# Reading a Two-Helix Minibinder Against an ATP-Binding Protein, One Substitution at a Time

The target is an ATP-binding protein from a Chloroflexota bacterium, and the sequence used may be only one domain of it. The binder is a 67-residue minibinder. Structures and outcomes alike are computed, not measured: each effect comes from comparing a structure prediction model's interface scores for one design and the next.

Target sequence: MTSERPLLQRDVEYRPAVPASLEAIHSELDQFCTLVSSELKASVTERWKLEFFTACSEICANIIQHAFTGSHQQGTMLLHLSLYGDRIEVEITDDGVLFDEQPGATDPASGPDAGIPESGRGLQVARALMDTVRYRRSEESKNQWLLVKKLP

Starting design: NEELEEMREQLEVRLKYHIKDLRSFLREAAEKGELDEPETVRVIRIVSERIIERMEELEEVERRLRQ

The two are predicted to dock like this:
């Protein structure tokens, strides 16, 4: 965590985060890639965009499913998009049911983020398409996801 | 069923954008003559398999909604 300053940064809130919010999330990701291309004076490839959009969509869809579990209360999701010199970082925060409190805990040594079950197909896809996908519980007891994709 | 309707909506949005993004990528790869490159084939497989899984889930949700 870094004294490094981003070249671009966007912060977006979805309150509540509902299935319809996925439309707005996809629009925001597309707009951010347009800003990135403008900043770099070069287009990212369509393969890079497909990988980026697919990975982000998988994580966001999983979060939205958690936000509606067992409650009338709607969840909030924050999307923080940052461009650095060599990569894009996406931080996704939600106040839903904590991911690492799910029943049927997996083997803690099964991966670098041992508190995250490997049973989720979407998480598996996101990890295949990103350079980094990490989960942590924030100090405020919120879910916090970090996704990193290197520029082409 | 409200839960099933929400699942349907989510699946429809995810499919719409996965398909849109795959189509854009395939158009570019074809124009560049790169459809048989190893990384192109890898990405096509991952995204296509995920699209098929979502289509199967959507079909099941729609079947339950008709009951």
């Amino acid at each position: 965590m870094t004294s490094e300053r981003p070249l671009l940064q966007r912060d977006v809130e979805y309150r509540p985060a509902v299935p319809a919010s996925l439309e707005a999330i996809h629009s925001e990701l597309d707009q951010f890639c347009t800003l990135v291309s403008s900043e770099l004076k070069a287009s990212v490839t369509e393969r890079w965009k497909l990988e980026f959009f697919t990975a982000c969509s998988e994580i966001c869809a999983n979060i939205i499913q958690h936000a509606f579990t067992g409650s009338h209360q709607q969840g909030t999701m924050l999307l923080h998009l940052s461009l650095y010199g060599d990569r894009i970082e996406v931080e996704i925060t939600d106040d839903g049911v904590l991911f690492d409190e799910q029943p049927g805990a997996t083997d803690p040594a099964s991966g670098p983020d041992a508190g995250i079950p490997e049973s989720g197909r979407g998480l598996q896809v996101a990890r295949a398409l990103m350079d980094t996908v990490r989960y942590r519980r924030s100090e405020e007891s919120k879910n916090q996801w970090l996704l990193v994709k290197k520029l082409p | 069923n409200e839960e099933l309707e929400e699942m349907r909506e989510q699946l429809e949005v995810r499919l719409k954008y996965h398909i849109k993004d795959l189509r854009s990528f395939l158009r570019e790869a074809a124009e560049k003559g790169e459809l048989d490159e190893p990384e192109t084939v890898r990405v096509i497989r991952i995204v296509s398999e995920r699209i098929i899984e979502r289509m199967e889930e959507l079909e099941e949700v729609e079947r339950r909604l008709r009951q």

In the predicted complex, two binder helices lie against the target. Along helix 1, binder residues E9, Q10 and V13 sit near the target's P19 and L22, Y17 reaches E23 and H26, and F25 rests against E46, R47 and L50. On helix 2, V43 and V47 meet L50, I46 touches L129, and R50 sits by E58 and R121. Charged pairs frame these contacts: the binder's R14 and R50 with the target's E58, K16 with E23, and E53 with R121.

Each variant below changes the template, meaning the best design so far. A substitution is carried forward only if the variant is predicted to improve on it.

## 1. F25W

F25, on helix 1, lay against the target's E46, R47 and L50, an aromatic ring beside both charged and greasy neighbors. The substitution swapped it for tryptophan, a larger aromatic.

The variant scored far below the template, so F25 stayed. The model gave no confident placement for the complex, which leaves no new contacts to interpret. The extra bulk of tryptophan may be more than this spot can take.

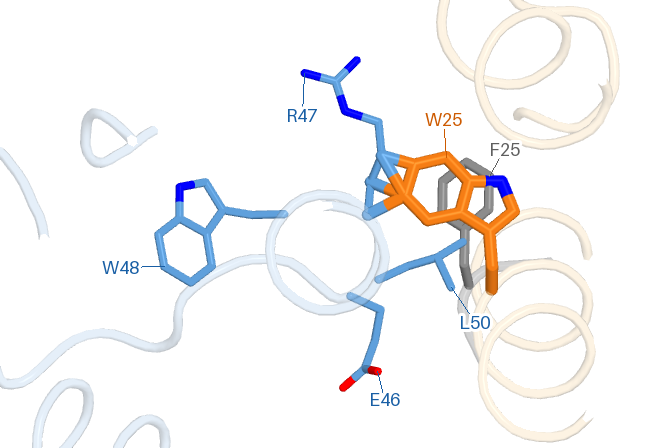
Close-up of F25W, with the old side chain in gray, the new one in orange and the target's E46, R47, W48 and L50 in blue. In every panel, a dashed line is a polar contact in that particular model; the text counts only contacts that most of the models share.

## 2. Y17Q

Y17, also on helix 1, made a hydrogen bond to the target's E23 and packed against E23 and H26. Glutamine is still polar but has no aromatic ring.

This change is predicted to weaken binding severely, and the template was unchanged. Again the model could not place the complex with confidence. Glutamine can form hydrogen bonds too, so the likelier loss is the tyrosine's broad, largely nonpolar surface.

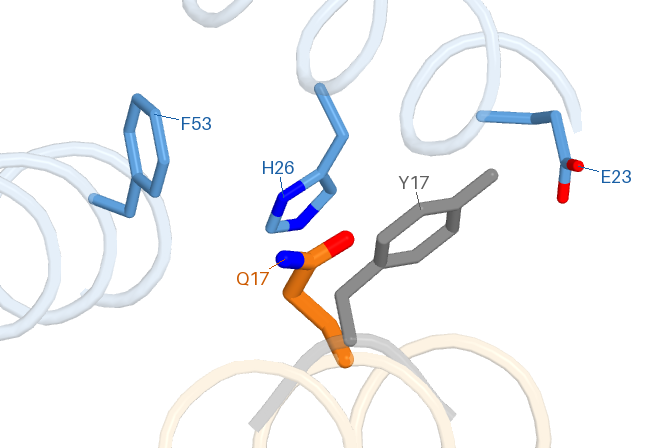
Close-up of Y17Q, with the variant laid onto the earlier design's pose and the target's E23, H26 and F53 drawn.

## 3. I46W

I46 sits on helix 2, where it packed against the target's L129, one greasy side chain on another. Tryptophan is also largely nonpolar, but much bigger.

The variant scored far below the template, and I46 was retained. The binder settled into a different pose, in which W46 had no lasting contact with the target. Since both residues are hydrophobic, size is the more probable problem.

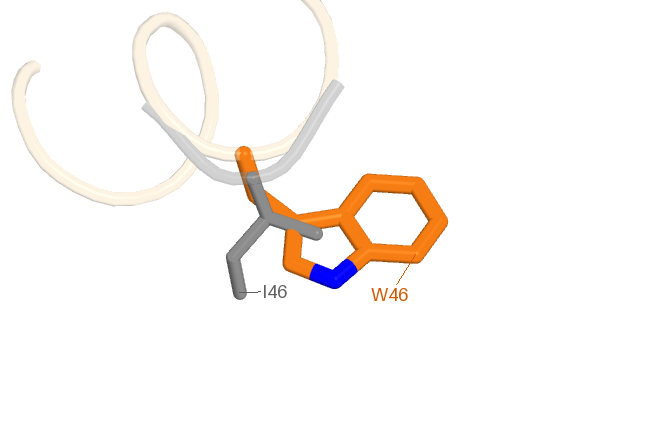
Close-up of I46W, with the old binder laid onto the new pose; no target residue is close enough to be drawn.

## 4. H18D

H18, on helix 1, packed against the target's T54. Aspartate is smaller and carries a negative charge.

Binding is predicted to weaken drastically, so the template kept its histidine. The pose shifted here as well, and D18 ended up without a stable target contact. A charged group is costly to bury against a protein surface unless something offsets it, which may be the trouble here.

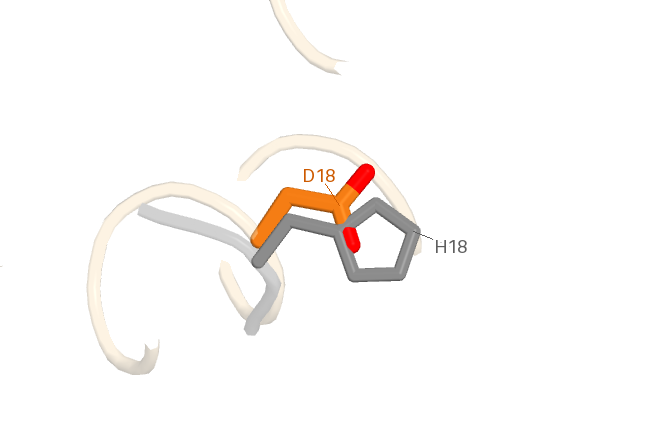
Close-up of H18D, with the old binder laid onto the new pose; no target residue is close enough to be drawn.

## 5. E39M

E39, on helix 2, lay along the target's R47, a negative side chain beside a positive one. Methionine is of similar length but uncharged.

The variant scored level with the template, which was therefore left alone. M39 still packed against R47. Its flexible, nonpolar chain can lie along the arginine's carbon chain, which may make up for the lost charge.

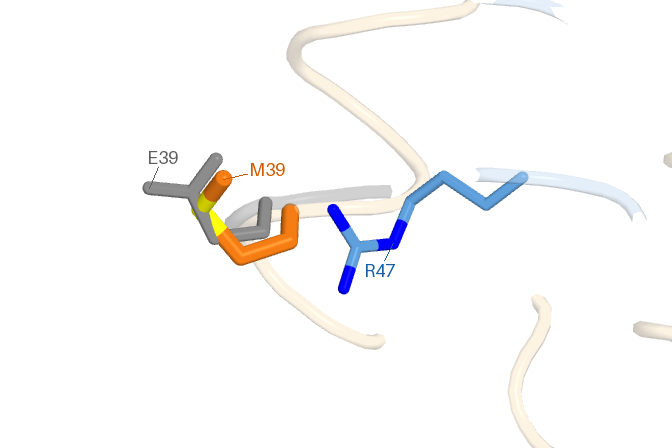
Close-up of E39M beside the target's R47.

## 6. S24H/F25D

Two neighbors on helix 1 changed together. S24 only grazed the target's E46, while F25 packed against E46, R47 and L50. Histidine is larger than serine, and aspartate replaces an aromatic ring with a negative charge.

The pair is predicted to weaken binding greatly, and neither substitution was kept. The pose changed, and neither new side chain held a steady target contact. Aspartate would bring negative charge toward E46 and give up the greasy contact with L50, a plausible cause, though the pair cannot show how much each substitution contributed.

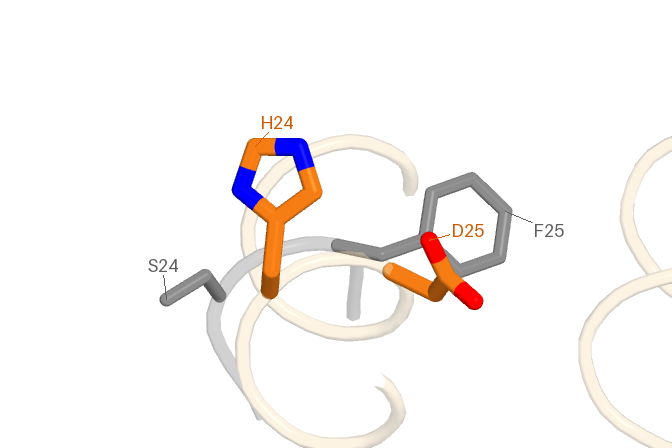
Close-up of S24H/F25D, with the old binder laid onto the new pose; no target residue is close enough to be drawn.

## 7. Y17V

This variant returned to Y17, with its hydrogen bond to the target's E23 and its packing on E23 and H26. Valine is smaller and wholly nonpolar, so it cannot make that hydrogen bond.

There was no real difference in score, and the tyrosine stayed. V17 kept the contact with H26, while the binder's K16 now packed on E23, V47 on T54 and R50 on V125. Set beside the glutamine variant, this suggests that a nonpolar surface matters more here than the hydrogen bond.

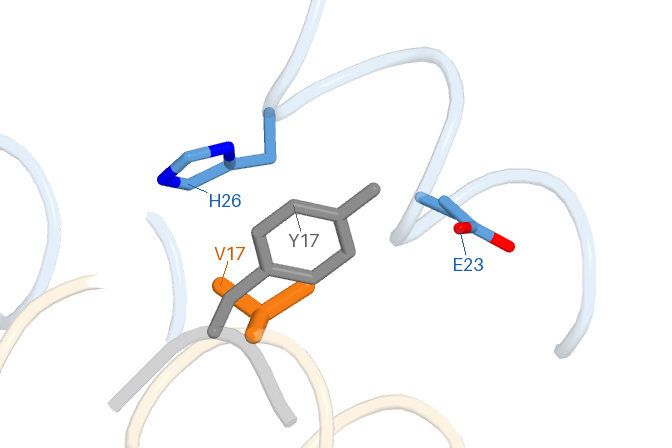
Close-up of Y17V beside the target's E23 and H26.

## 8. E6Q

E6, near the start of helix 1, only skimmed the target's P19. Glutamine has nearly the same shape without the negative charge.

The variant scored above the template and became the new one, carrying Q6 forward. Q6 now packed on P19. Elsewhere, the binder's R54 gained a salt bridge with the target's E58, while Q10 lost its contact with Q65. An uncharged side chain may sit more easily against a nonpolar proline.

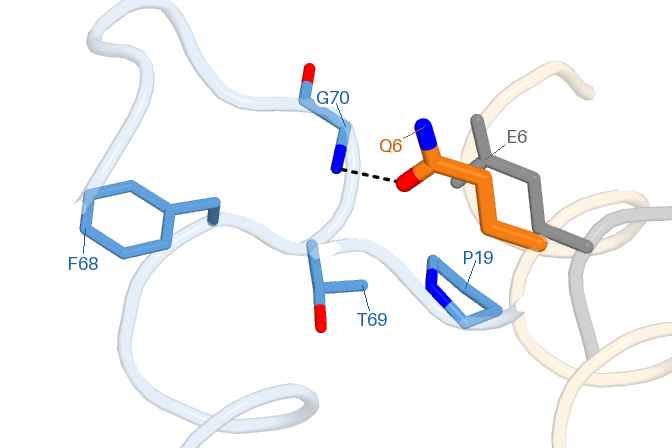
Close-up of E6Q near the target's P19, F68, T69 and G70.

## 9. H18I

Position 18 came up again, with H18 still packed against the target's T54. Isoleucine is nonpolar and branched.

This substitution is predicted to strengthen binding, and I18 joined the template alongside Q6. The contacts do not clearly explain the gain, because I18 only lightly met L50 and T54. A greasy side chain may simply be more comfortable than a polar one in this part of the interface, which would also fit the poor showing of aspartate.

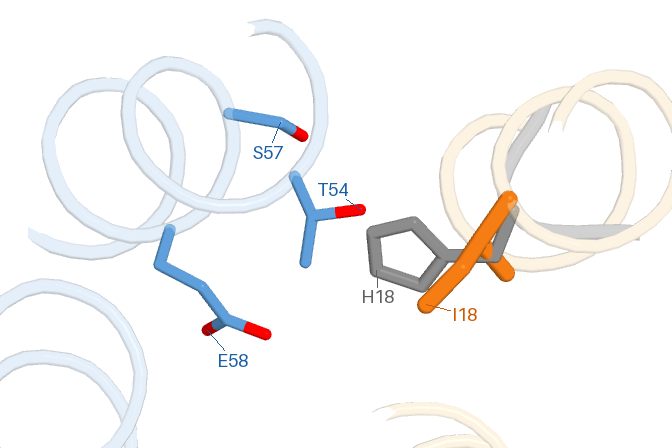
Close-up of H18I near the target's T54, S57 and E58.

## 10. Y17D

Y17 still made its hydrogen bond to the target's E23 and packed on E23 and H26. Aspartate is short and negatively charged.

The variant fell far below the template, and Y17 remained. The complex could not be placed with confidence. Aspartate lacks the tyrosine's nonpolar surface, as glutamine did, and would also set a negative charge near the negative E23.

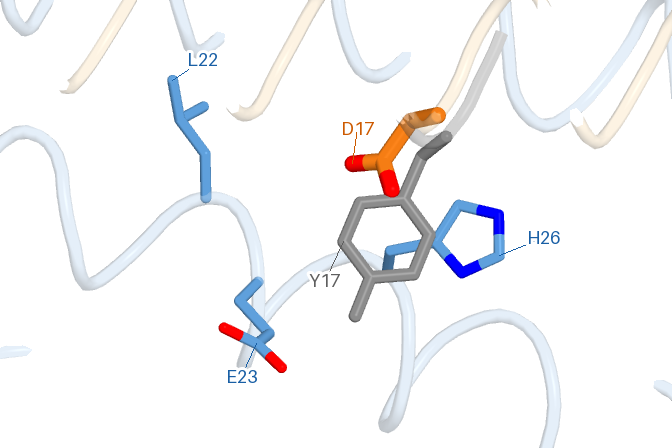
Close-up of Y17D, with the variant laid onto the earlier design's pose and the target's L22, E23 and H26 drawn.

## 11. R50K

R50, on helix 2, formed a salt bridge with the target's E58 and packed on E58, R121 and V125, despite sharing a positive charge with R121. Lysine keeps the charge but has a slimmer end.

Binding is predicted to weaken sharply, so the template held on to its arginine. K50 kept the salt bridge and the packing on E58 and V125 but lost touch with R121. The binder's V43 packed on L50, while E39 lost a salt bridge with R47. These shifts look modest for so large a drop; at the least, positive charge alone does not seem to be enough.

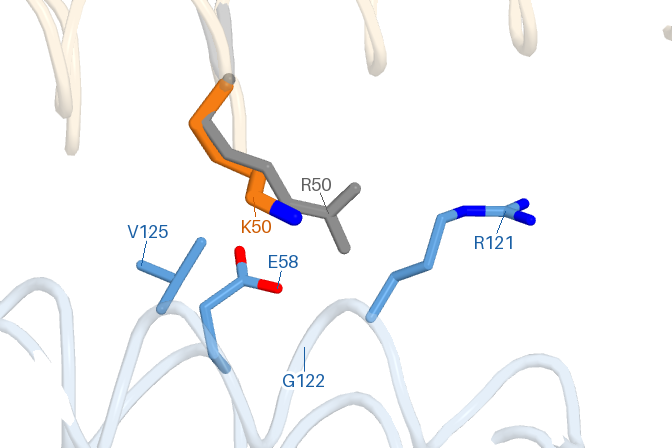
Close-up of R50K near the target's E58, R121, G122 and V125.

## 12. Q10L/T40N

This variant changed one residue on each helix. Q10, on helix 1, packed on the target's P19, L22 and A61, and its side chain hydrogen-bonded to the backbone of A61. T40, on helix 2, had no lasting target contact. Leucine is nonpolar, and asparagine is polar.

The pair scored above the template, and both substitutions were carried forward. L10 gave up the hydrogen bond but reached P19, L22, A61, I64, Q65 and F68, and N40 formed a hydrogen bond to R47. The binder's E3 and Q6 also met F68, E3 touched T69, and E53 no longer packed on R121. Leucine suits such a greasy patch, but the two substitutions were never separated, so the credit stays shared.

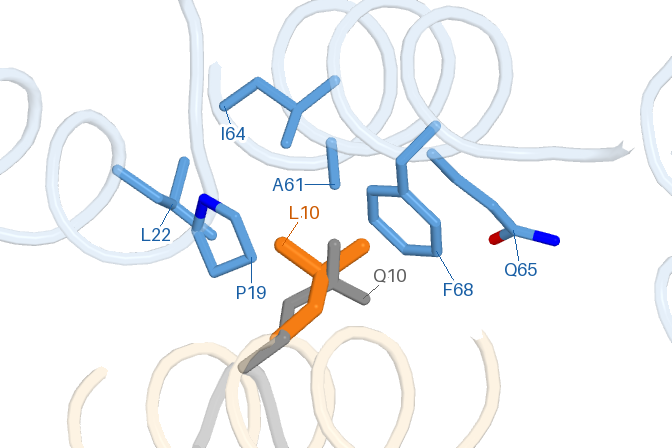
Close-up of Q10L, from the Q10L/T40N variant, among the target's P19, L22, A61, I64, Q65 and F68.

## 13. F25L

F25 still packed on the target's E46, R47 and L50. Leucine is smaller and not aromatic, but just as greasy.

The two designs scored about equally, and the phenylalanine stayed. L25 touched the same three residues, although the binder's E28 lost its hydrogen bond to the backbone of E46. A nonpolar side chain of moderate size seems to be enough here, aromatic or not.

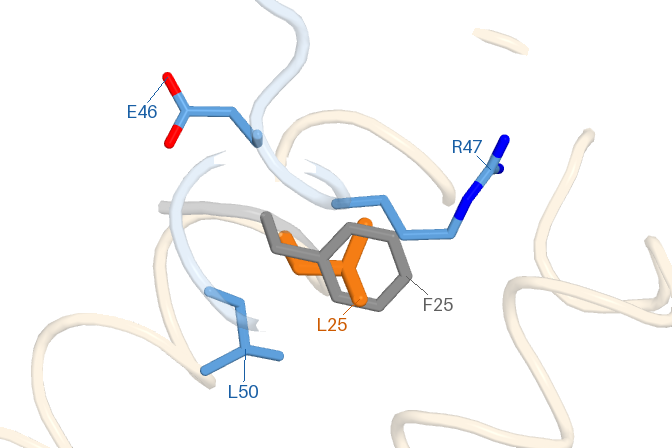
Close-up of F25L beside the target's E46, R47 and L50.

## 14. Q6E/S24T

Both substitutions fell on helix 1. Q6 packed on the target's F68, and S24 brushed E46. Glutamate restored the original charge at position 6, while threonine is slightly larger than serine.

The score hardly moved, and neither substitution was adopted. E6 still packed on F68, and T24 now packed on E46. The binder's E53 regained its contact with R121, but M7 lost F68 and D21 lost L50. This mix of gains and losses may roughly cancel out.

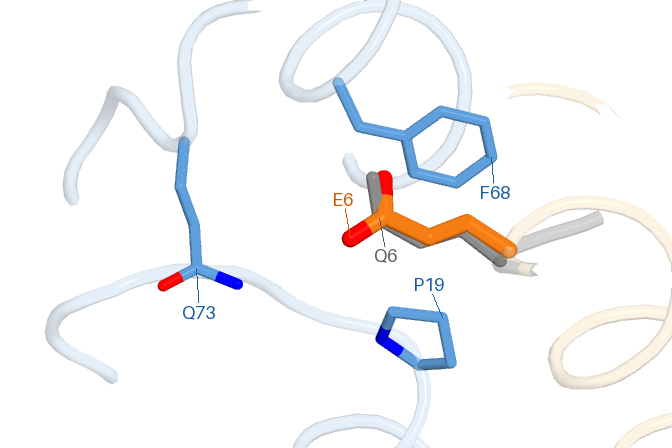
Close-up of Q6E, from the Q6E/S24T variant, near the target's P19, F68 and Q73.

## 15. S24I

Here S24 changed alone, from the same light touch on the target's E46. Isoleucine is larger and fully nonpolar.

The variant matched the template without surpassing it, so serine remained. I24 packed on E46, but the binder's D21 again lost its contact with L50. A greasy side chain has little to gain from a charged glutamate, which may be why the added contact brought no benefit.

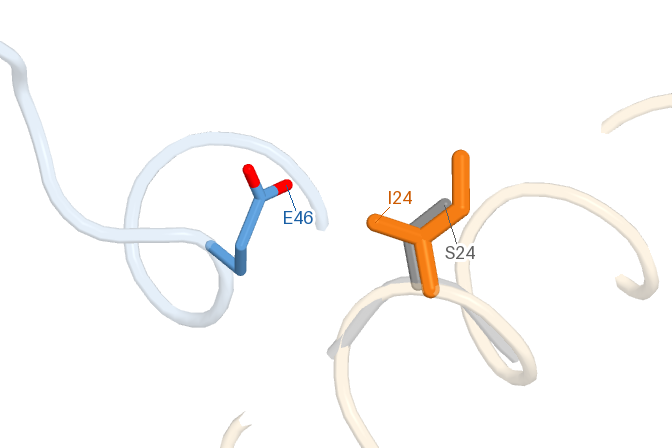
Close-up of S24I beside the target's E46.

## 16. D21N

D21, on helix 1, packed on the target's L50 and F53. Asparagine is almost the same size but uncharged.

No meaningful change was predicted, and the aspartate was kept. N21 held on to F53 and lost L50. With two nonpolar neighbors and no charged partner, the negative charge probably does little here.

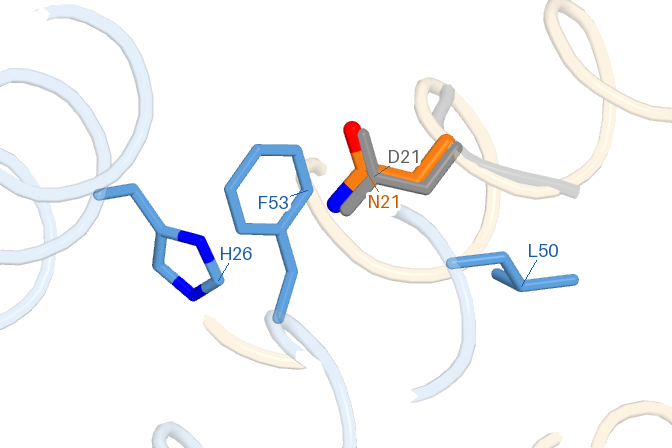
Close-up of D21N near the target's H26, L50 and F53.

## 17. Q6M/E9A

Two helix 1 positions changed at once. Q6 packed on the target's F68, and E9 on P19. Methionine is nonpolar and flexible, and alanine is small and uncharged.

The variant came out even with the template, which was not updated. M6 touched V18, P19 and F68, and A9 still packed on P19. More contact at position 6 brought no predicted gain, and with both residues changed, any opposing effects would be hidden.

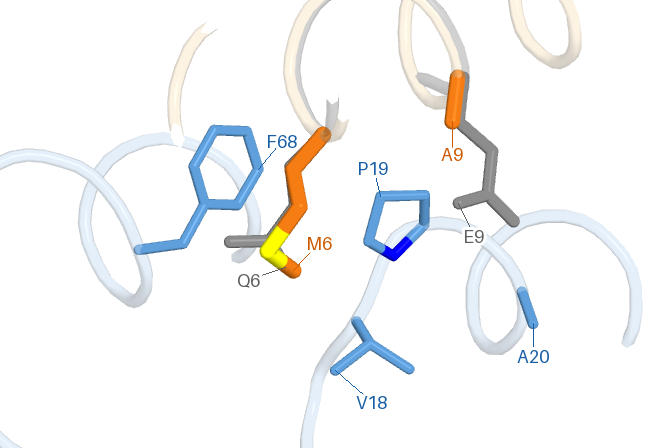
Close-up of Q6M/E9A near the target's V18, P19, A20 and F68.

## The final design

The best design overall is the template set by Q10L/T40N. It differs from the start by E6Q, Q10L, H18I and T40N, and is predicted to bind far more strongly.

Final design: NEELEQMRELLEVRLKYIIKDLRSFLREAAEKGELDEPENVRVIRIVSERIIERMEELEEVERRLRQ

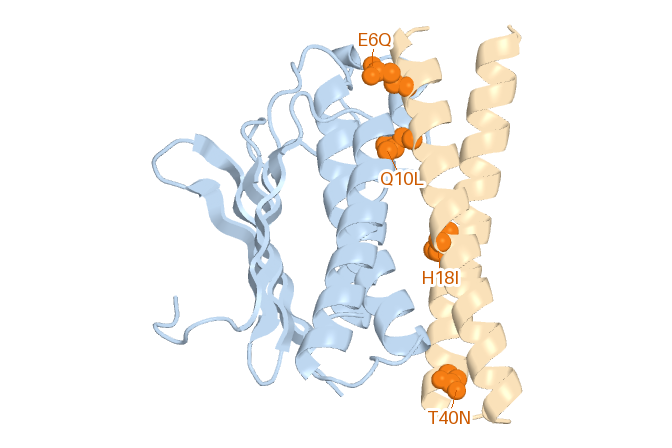
The whole final complex, with the target in pale blue, the binder in pale orange and the side chains that differ from the start as orange spheres.

## What this target wants from a binder

The predictions favor a greasy stripe along helix 1. Position 17 needs nonpolar surface against the target's H26: tyrosine and valine scored alike, while glutamine and aspartate fared badly. Position 25 suits phenylalanine or leucine against L50, but not tryptophan; aspartate failed there too, though only alongside S24H. At position 18, isoleucine was preferred to histidine, and aspartate did poorly. Leucine at position 10 looks well matched to the patch from P19 to F68, with the caveat that it arrived together with T40N.

On helix 2, the predictions favor isoleucine over tryptophan at position 46, near L129, and arginine over lysine at position 50, near E58 and R121. The salt bridges of R14 with E58, K16 with E23 and E53 with R121 persist in the final model, but no variant tested them directly.

Other positions look forgiving. Residues 21, 24 and 39 accepted changes with little effect. Position 6 is less clear: losing its charge helped early on, yet restoring it later, together with S24T, made no difference.

Above all, the predictions advise against putting aspartate into the greasy stripe, forcing tryptophan into positions 25 or 46, or assuming that more contacts mean stronger binding.